# Designing a minibinder for a SleB domain protein from Devosia

The target, a cell wall hydrolase SleB domain-containing protein from Devosia, is represented by this sequence: MPTSRRVEIADDERGCLAQAIYHEARGESAEGQLAVANVIVNRARSGKYPSSLCGVIYQNADKGRYRCQFTFACDGRGDAPAERRAWARSQALAEDVYARYAQGETLGAVPQSTLYYHTVNVRPNWAYTFNRVAQIGAHIFYSPN

The starting binder has 81 residues: QSEIERLYDDVAEFFGSLEEDISATLNGRTVYLGNLKKSDIKNLSVDDLKKISNVVMEKVGGTEGTLIIDRLINEKEKLLQ

Here is the predicted structure of the unmutated complex.
Amino acid sequence: MPTSRRVEIADDERGCLAQAIYHEARGESAEGQLAVANVIVNRARSGKYPSSLCGVIYQNADKGRYRCQFTFACDGRGDAPAERRAWARSQALAEDVYARYAQGETLGAVPQSTLYYHTVNVRPNWAYTFNRVAQIGAHIFYSPN
Amino acid sequence: QSEIERLYDDVAEFFGSLEEDISATLNGRTVYLGNLKKSDIKNLSVDDLKKISNVVMEKVGGTEGTLIIDRLINEKEKLLQ
């Protein structure tokens, strides 16, 4: 029987993932949402980022509003998700992704080397230096060199 | 004009949040980004800012900070037209 501490840790991880999916991708297709979740999982597995999903999602959130990897983590909006149906979809996907992540499975939306993305309406200077691997919906995904 | 002044404030805030050892080489000199004040940032050329953007991506990674540096570069280029 799992300890309450292990159940609480798993709940935190799924909760963090649902928040990230919701804020980063709630308007995307299921494939687009899975791709964003896939990047977070890839980071956690890469050895280059914190090794937990919450660690990846809230990395550097205590260091200033411009230090977060994800805007929602630093913008101070402590948002209760207002879009009830989108939130439910994000929670359901987070449950599925976490189950596959915990079992060591690949998610399959983007390659395991894929660590970065941006929306199609921006042109970051760093995008010229990494390998473009996919565009899914409004997001373009990249692997390091 | 008010947008670029805001971007200078934002970039200064971002640089102030960086670890002490984050530096760039500008004109042969080591410049620690956390030591740059708004007035110092205003004196940086577009080419200097592009170097800084690359160093930040390499040493810090892609954050909102890298995006605001790129926005500042774009706004400075517009003003030079």
């Amino acid at each position: 029987m799992p300890t309450s501490r292990r159940v609480e840790i798993a709940d935190d991880e799924r909760g963090c993932l649902a928040q990230a999916i919701y804020h980063e991708a709630r308007g995307e297709s299921a494939e687009g949402q899975l791709a964003v979740a896939n990047v977070i999982v890839n980071r956690a597995r890469s050895g280059k980022y914190p090794s937990s999903l919450c660690g990846v999602i809230y990395q550097n959130a205590d260091k200033g509003r411009y230090r977060c990897q994800f805007t929602f983590a630093c913008d101070g909006r402590g948002d209760a998700p207002a879009e009830r149906r989108a939130w439910a979809r994000s929670q359901a996907l987070a449950e599925d992704v976490y189950a596959r992540y915990a079992q060591g499975e690949t998610l399959g939306a983007v390659p395991q080397s894929t660590l970065y993305y941006h929306t199609v309406n921006v042109r970051p200077n760093w995008a010229y230096t990494f390998n473009r691997v996919a565009q899914i919906g409004a997001h373009i995904f990249y692997s390091p060199n | 004009q008010s947008e670029i002044e805001r971007l200078y404030d934002d970039v200064a805030e971002f640089f102030g949040s960086l670890e002490e050892d984050i530096s760039a080489t500008l004109n042969g000199r080591t410049v620690y980004l956390g030591n740059l004040k708004k007035s110092d940032i205003k004196n940086l050329s577009v080419d200097d800012l592009k170097k800084i953007s690359n160093v930040v991506m390499e040493k810090v990674g892609g954050t909102e900070g890298t995006l605001i540096i790129d926005r500042l570069i774009n706004e400075k280029e517009k003003l030079l037209q």

## The site

The starting binder gathers around a target loop bearing K63, R65, Y66 and R67. These side chains offer positive charges for salt bridges, along with an aromatic ring and long carbon chains for packing. Binder helices 1 and 4 both meet this loop, while helix 3 reaches a second patch at target N125, W126 and F130.

All structures and binding effects here are computed, not measured. Each design is compared with the parent sequence, meaning the best one so far.

## L18F and E64H

Binder L18, in a loop, rests against target R67. E64, in helix 4, lies against target Y66 and T71 and hydrogen-bonds to T71. With both replaced by rings, predicted affinity decreases, and the parent stays. No reliable pose emerges, so the contacts cannot say which change is responsible.

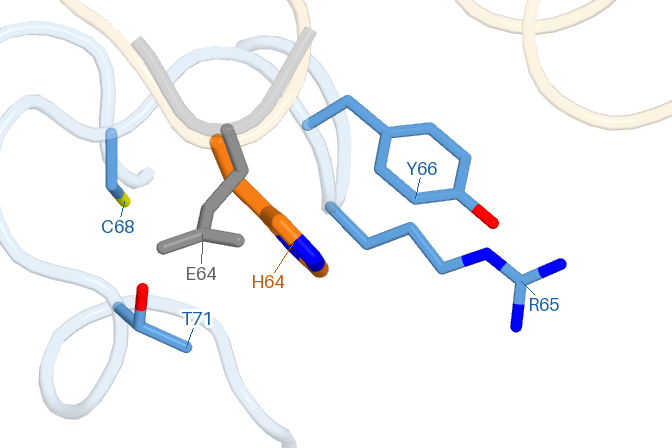
E64H near target R65, Y66, C68 and T71, with the old side chain gray, the new one orange and target residues blue. The close-ups each come from a single predicted structure, whose polar contacts are dashed; a bond that most other predictions lack is treated as absent in the text.

## T63V

Binder T63, in helix 4, hydrogen-bonds to the backbone of target Y66 and touches R67 and C68. Valine has a similar shape but no hydroxyl. Predicted affinity increases, making this the new parent.

V63 only grazes target C68 and Q69, but binder E58 now meets target F130, binder T66 meets target W126, and the binder G61 backbone bonds to target Q69. The benefit probably comes from a better seating of the surrounding residues.

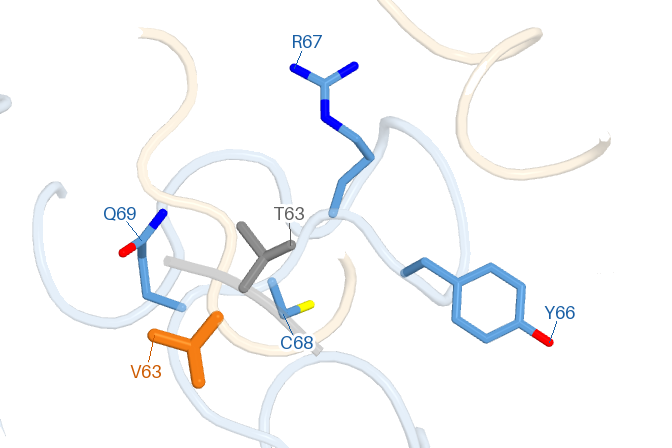
T63V beside target Y66, R67, C68 and Q69.

## E64K and I68Y

Both binder positions lie in helix 4 and touch target Y66, with E64 also bonding to target T71. Reversing one charge and enlarging the other side chain decreases predicted affinity, so neither is kept. The pose is uncertain. Lysine may be unwelcome near a positive loop, or tyrosine may crowd it.

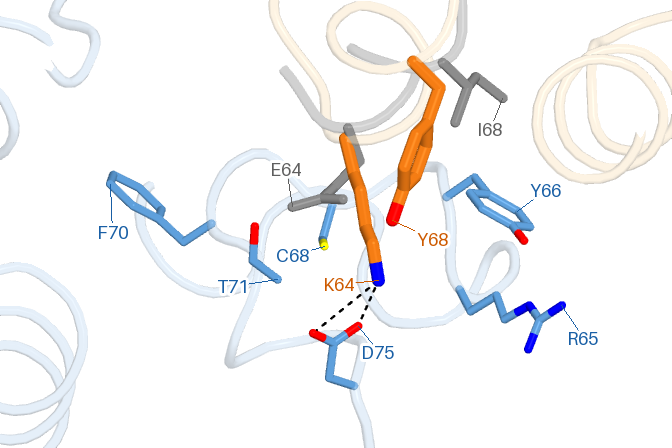
E64K and I68Y with target R65, Y66, F70 and T71.

## E19D and G65A

Binder E19, in a loop, forms salt bridges with target K63 and R67. G65, in helix 4, shares a backbone hydrogen bond with target Y66. Predicted affinity is essentially unchanged, and the parent stands.

Both new residues make only faint contact. New interactions elsewhere, including a hydrogen bond from binder N54 to target T129, may offset the losses.

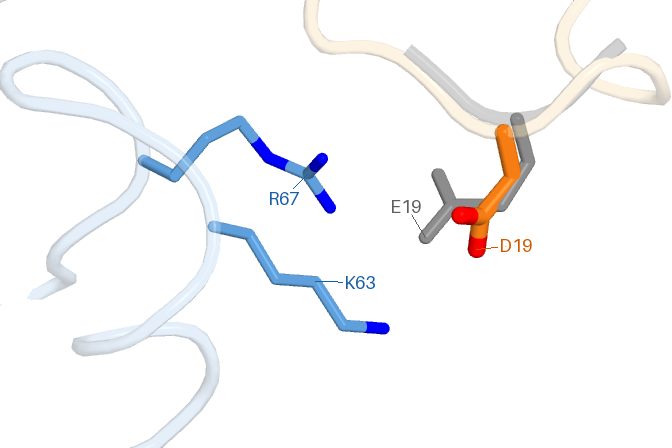
E19D next to target K63 and R67.

## M57Y

Binder M57, in helix 3, nestles against target Y116, W126 and F130. Tyrosine here decreases predicted affinity and is dropped.

The ring reaches the same aromatic residues, but binder E58 loses target F130 and binder T66 loses target W126. A rigid, bulky side chain may hold its neighbours away from the surface.

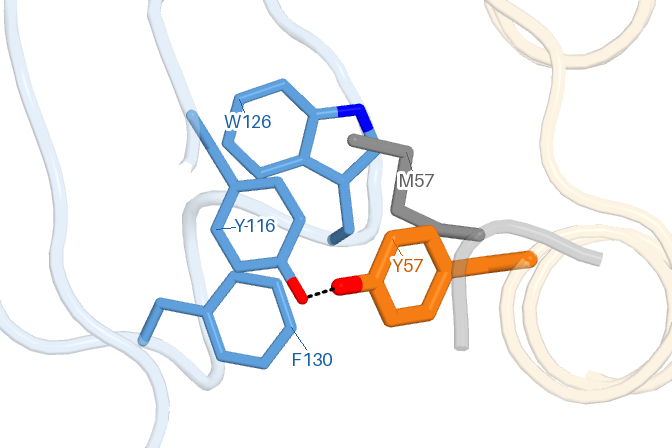
M57Y among target Y116, W126 and F130.

## E19D and E64P

Binder E19 pairs with target K63 and R67, while E64 contacts target Y66 and T71. The result is a decrease in predicted affinity, leaving the parent in place.

D19 keeps only the bridge to K63. P64 touches target Y66 and C68, but the contacts gained with T63V disappear. Since E19D was tolerated alongside G65A, proline is the likelier cause, perhaps through its constraint on the helix 4 backbone.

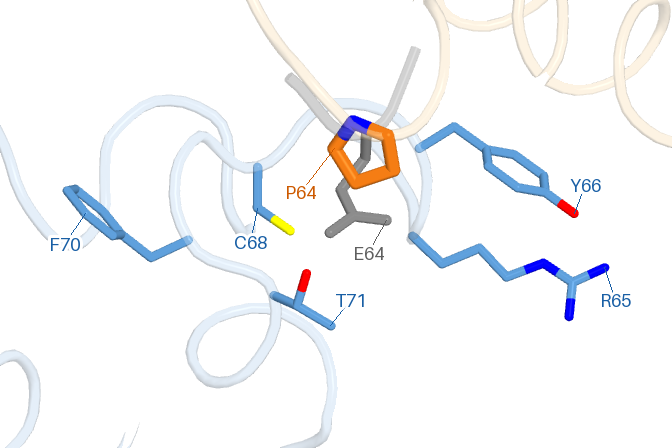
E64P near target Y66, C68, F70 and T71.

## D10E

Binder D10, in helix 1, forms a salt bridge with target R65 and both touches and hydrogen-bonds to Y66. Lengthening it by one carbon increases predicted affinity, and E10 enters the parent.

E10 retains only the packing against Y66. Elsewhere, binder N54 bonds to target T129 and binder V60 meets target R67, while binder G61 and E64 each lose a contact. The longer chain may permit a better overall fit, though the local contacts do not explain the gain.

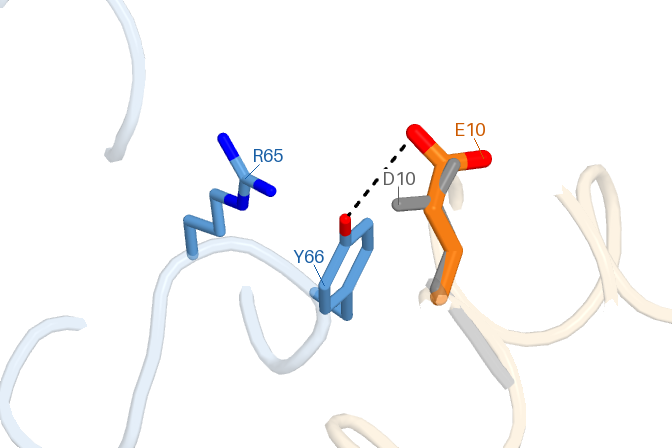
D10E beside target R65 and Y66.

## V60H and G62S

Binder V60, in helix 3, leans on target R67, and its backbone bonds to Q69. G62, in the following loop, skims target residues 66 to 69. Predicted affinity decreases sharply, and the pair is discarded. There is no dependable pose to inspect, but either larger residue could crowd this close approach.

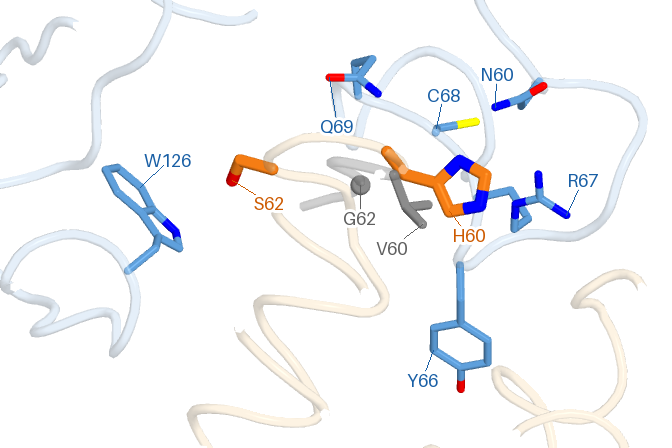
V60H and G62S with target N60, Y66, R67, C68 and Q69.

## M57P and G62A

Binder M57 sits against target Y116, W126 and F130, and G62 lightly brushes the target loop. This design shows a large decrease in predicted affinity and is set aside.

P57 makes no stable contact, A62 still only brushes the loop, and binder V60 loses its hold on target R67 and Q69. Proline probably distorts helix 3 as well as vacating the aromatic patch, although alanine may contribute.

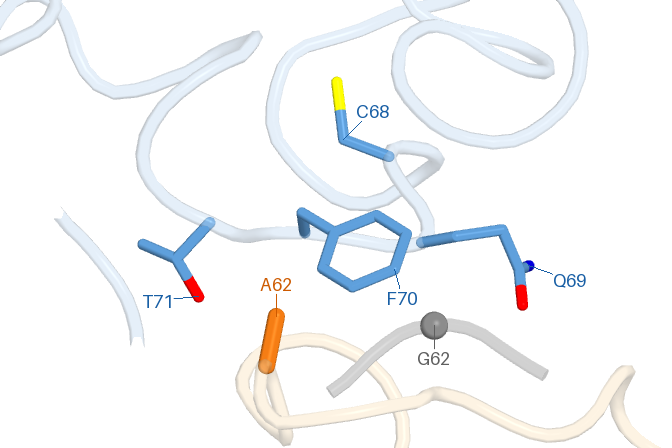
G62A near target C68, Q69, F70 and T71, with the old binder laid onto the new pose.

## L18I and M57I

Binder L18 touches target R67, and M57 occupies the aromatic patch. With isoleucine at both positions, predicted affinity increases, and both changes carry forward.

I57 keeps target Y116, W126 and F130, while I18 makes only marginal contact with R67. Isoleucine evidently can serve the patch, but the contacts reveal neither the source of the gain nor which change supplies it.

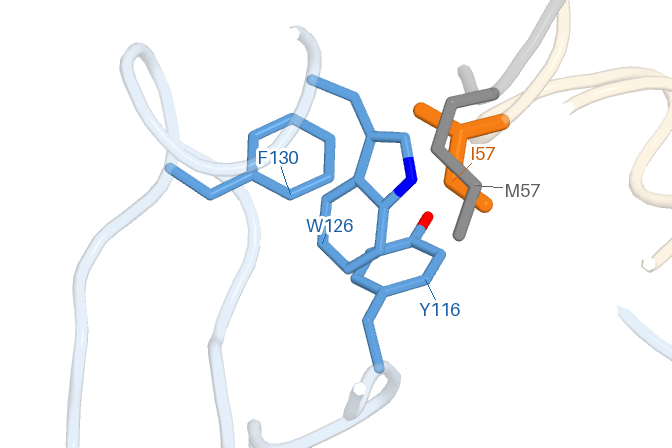
M57I against target Y116, W126 and F130.

## E58M

Binder E58, in helix 3, lies against target F130. Methionine leaves predicted affinity about the same and is not adopted. It touches the same ring, suggesting that this contact does not depend on the charge.

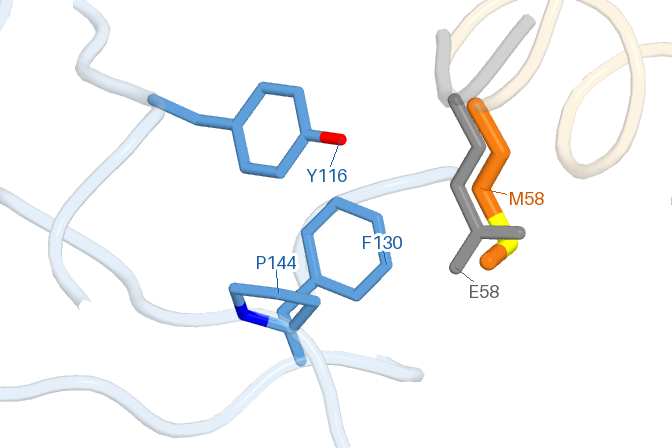
E58M near target Y116, F130 and P144.

## E58L and I73M

Binder E58 contacts target F130, while I73, in helix 4, just reaches target N125. Predicted affinity decreases, so the parent is retained.

L58 keeps F130 and M73 settles against N125. However, binder E19 loses its bridges to target K63 and R67, with binder E20 picking up only R67, and binder V63 loses a contact with target F70. These distant shifts may outweigh the local packing.

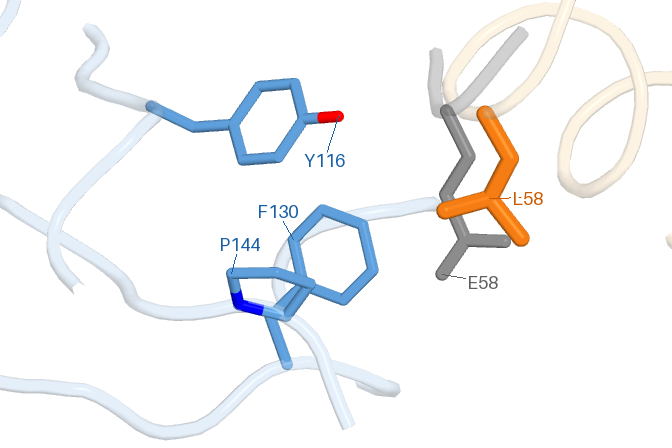
E58L near target Y116, F130 and P144.

## G61D

Binder G61, in the loop between helices 3 and 4, makes glancing contact with target Q69. Aspartate brings a steep decrease in predicted affinity and is rejected.

D61 gains a salt bridge to target R43 and hydrogen bonds to Y49 and Q69, yet binder E19 loses its bridges. Glycine may allow a turn geometry that other residues strain, and burying a carboxylate costs hydration. Added contacts need not mean a better interface.

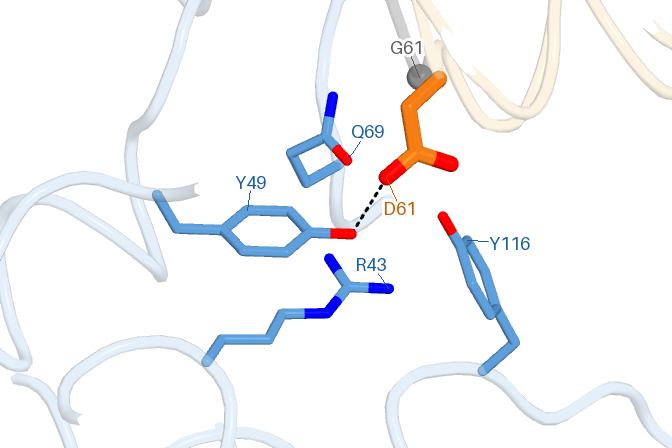
G61D with target R43, Y49, Q69 and Y116.

## I68L

Binder I68 rests on target Y66. Swapping it for its isomer has little effect on predicted affinity, and I68 stays. Leucine meets the same ring, so either branching pattern appears acceptable.

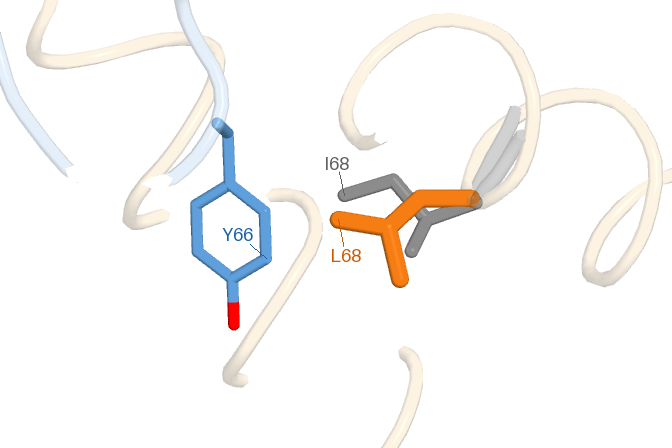
I68L beside target Y66.

## V60Y

Binder V60 touches target R67 and bonds through its backbone to Q69. Predicted affinity decreases greatly with tyrosine, and valine remains. No trustworthy pose is found. Together with the earlier histidine design, this suggests too little room for a ring.

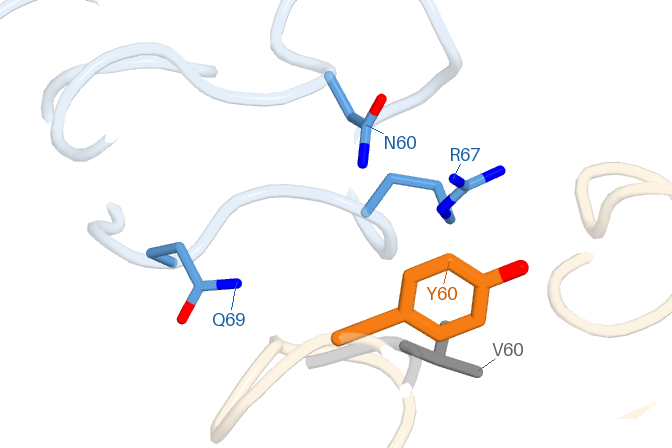
V60Y near target N60, R67 and Q69.

## I57M and T66W

Binder I57 contacts target Y116, W126 and F130, whereas T66, in helix 4, has no consistent partner in the current parent. Predicted affinity increases, and this design becomes the parent.

M57 keeps the same aromatic partners. W66 spreads against target H118, V122, P124 and W126, and binder K50 now reaches target N125. The broad indole ring plausibly covers surface that threonine left open, though its effect is not separated from the return of methionine.

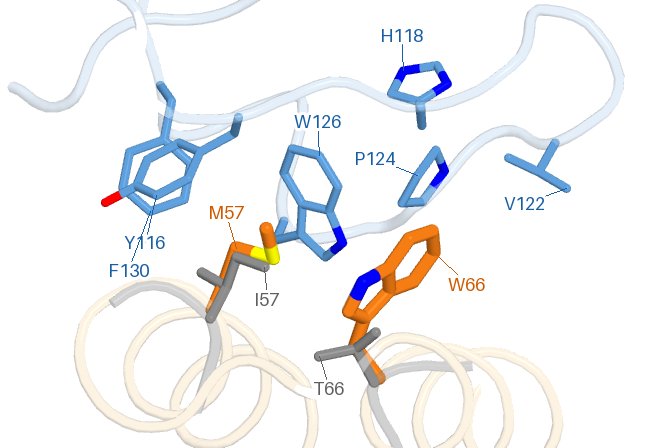
I57M and T66W among target Y116, H118, V122, P124, W126 and F130.

## E10L and F14L

In helix 1, binder E10 touches target Y66, and F14 lies against both Y66 and R67. Leucine at both positions causes a large decrease in predicted affinity, so neither change survives.

L10 scarcely reaches the loop, L14 keeps only Y66, and binder E20 takes over the salt bridges from E19. Losing an acid near positive residues and losing a ring against arginine could both matter.

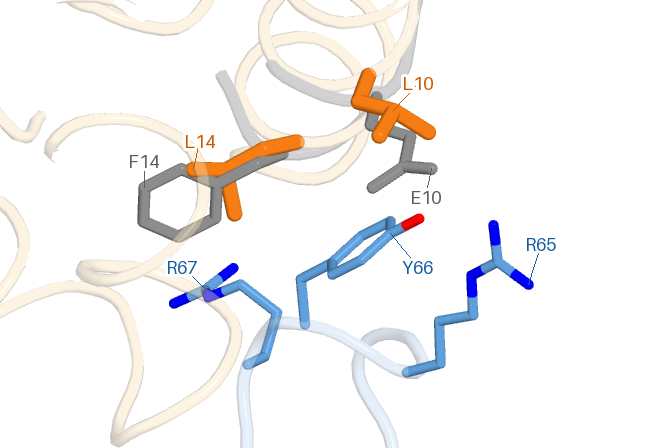
E10L and F14L beside target R65, Y66 and R67.

## G61I

Binder G61 sits in light contact with target Q69. With isoleucine, predicted affinity decreases markedly, and the parent is unchanged. The pose is unreliable. Since charged and hydrophobic replacements both fare badly, glycine's small size or backbone freedom is probably what counts.

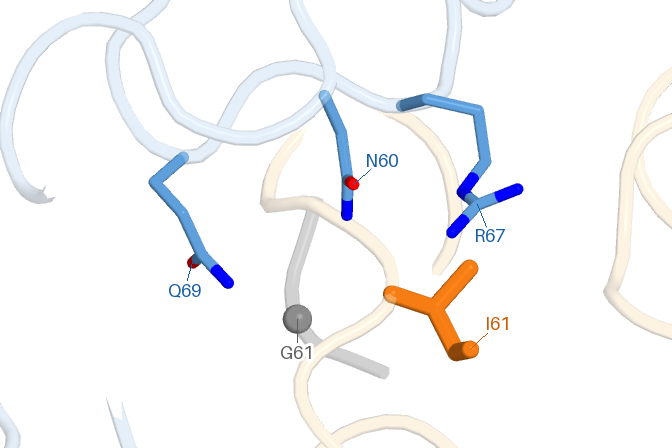
G61I near target N60, R67 and Q69.

## What the target wants from a binder

The best design is the one produced by I57M and T66W: QSEIERLYDEVAEFFGSIEEDISATLNGRTVYLGNLKKSDIKNLSVDDLKKISNVVMEKVGGVEGWLIIDRLINEKEKLLQ

It differs from the start by D10E, L18I, T63V and T66W. Its predicted affinity is far higher, and its interface is modelled with confidence.

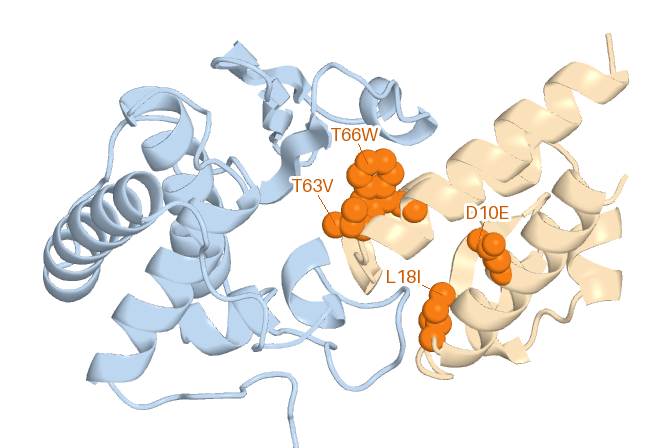
The final complex, with the target pale blue, the binder pale orange and side chains that differ from the start as orange spheres.

Around the target's positive loop, the predictions favor acidic and packing residues together. Binder E13 pairs with target R65, and E19 with target K63 and R67, although E19D is tolerated in one combination. Binder E10, F14, E64 and an aliphatic residue at 68 surround target Y66, while F14 and S17 meet target R67. Every design replacing E64 or F14 fares worse, though always with a second change present.

Where the chains approach closely, the predictions favor compact binder residues: valine at 60 and 63, glycine at 61, and probably glycine at 62. Backbone hydrogen bonds from binder V60, V63 and G65 fasten this stretch to the target loop.

At the aromatic patch around target W126, they favor methionine or isoleucine at binder position 57 and, in combination with M57, tryptophan at 66. Binder N54 and D70 add hydrogen bonds to target T129 and N125, respectively. The changes to avoid are rings at binder positions 57 and 60, added side chains at 61 and, less certainly, proline in the contacting helices.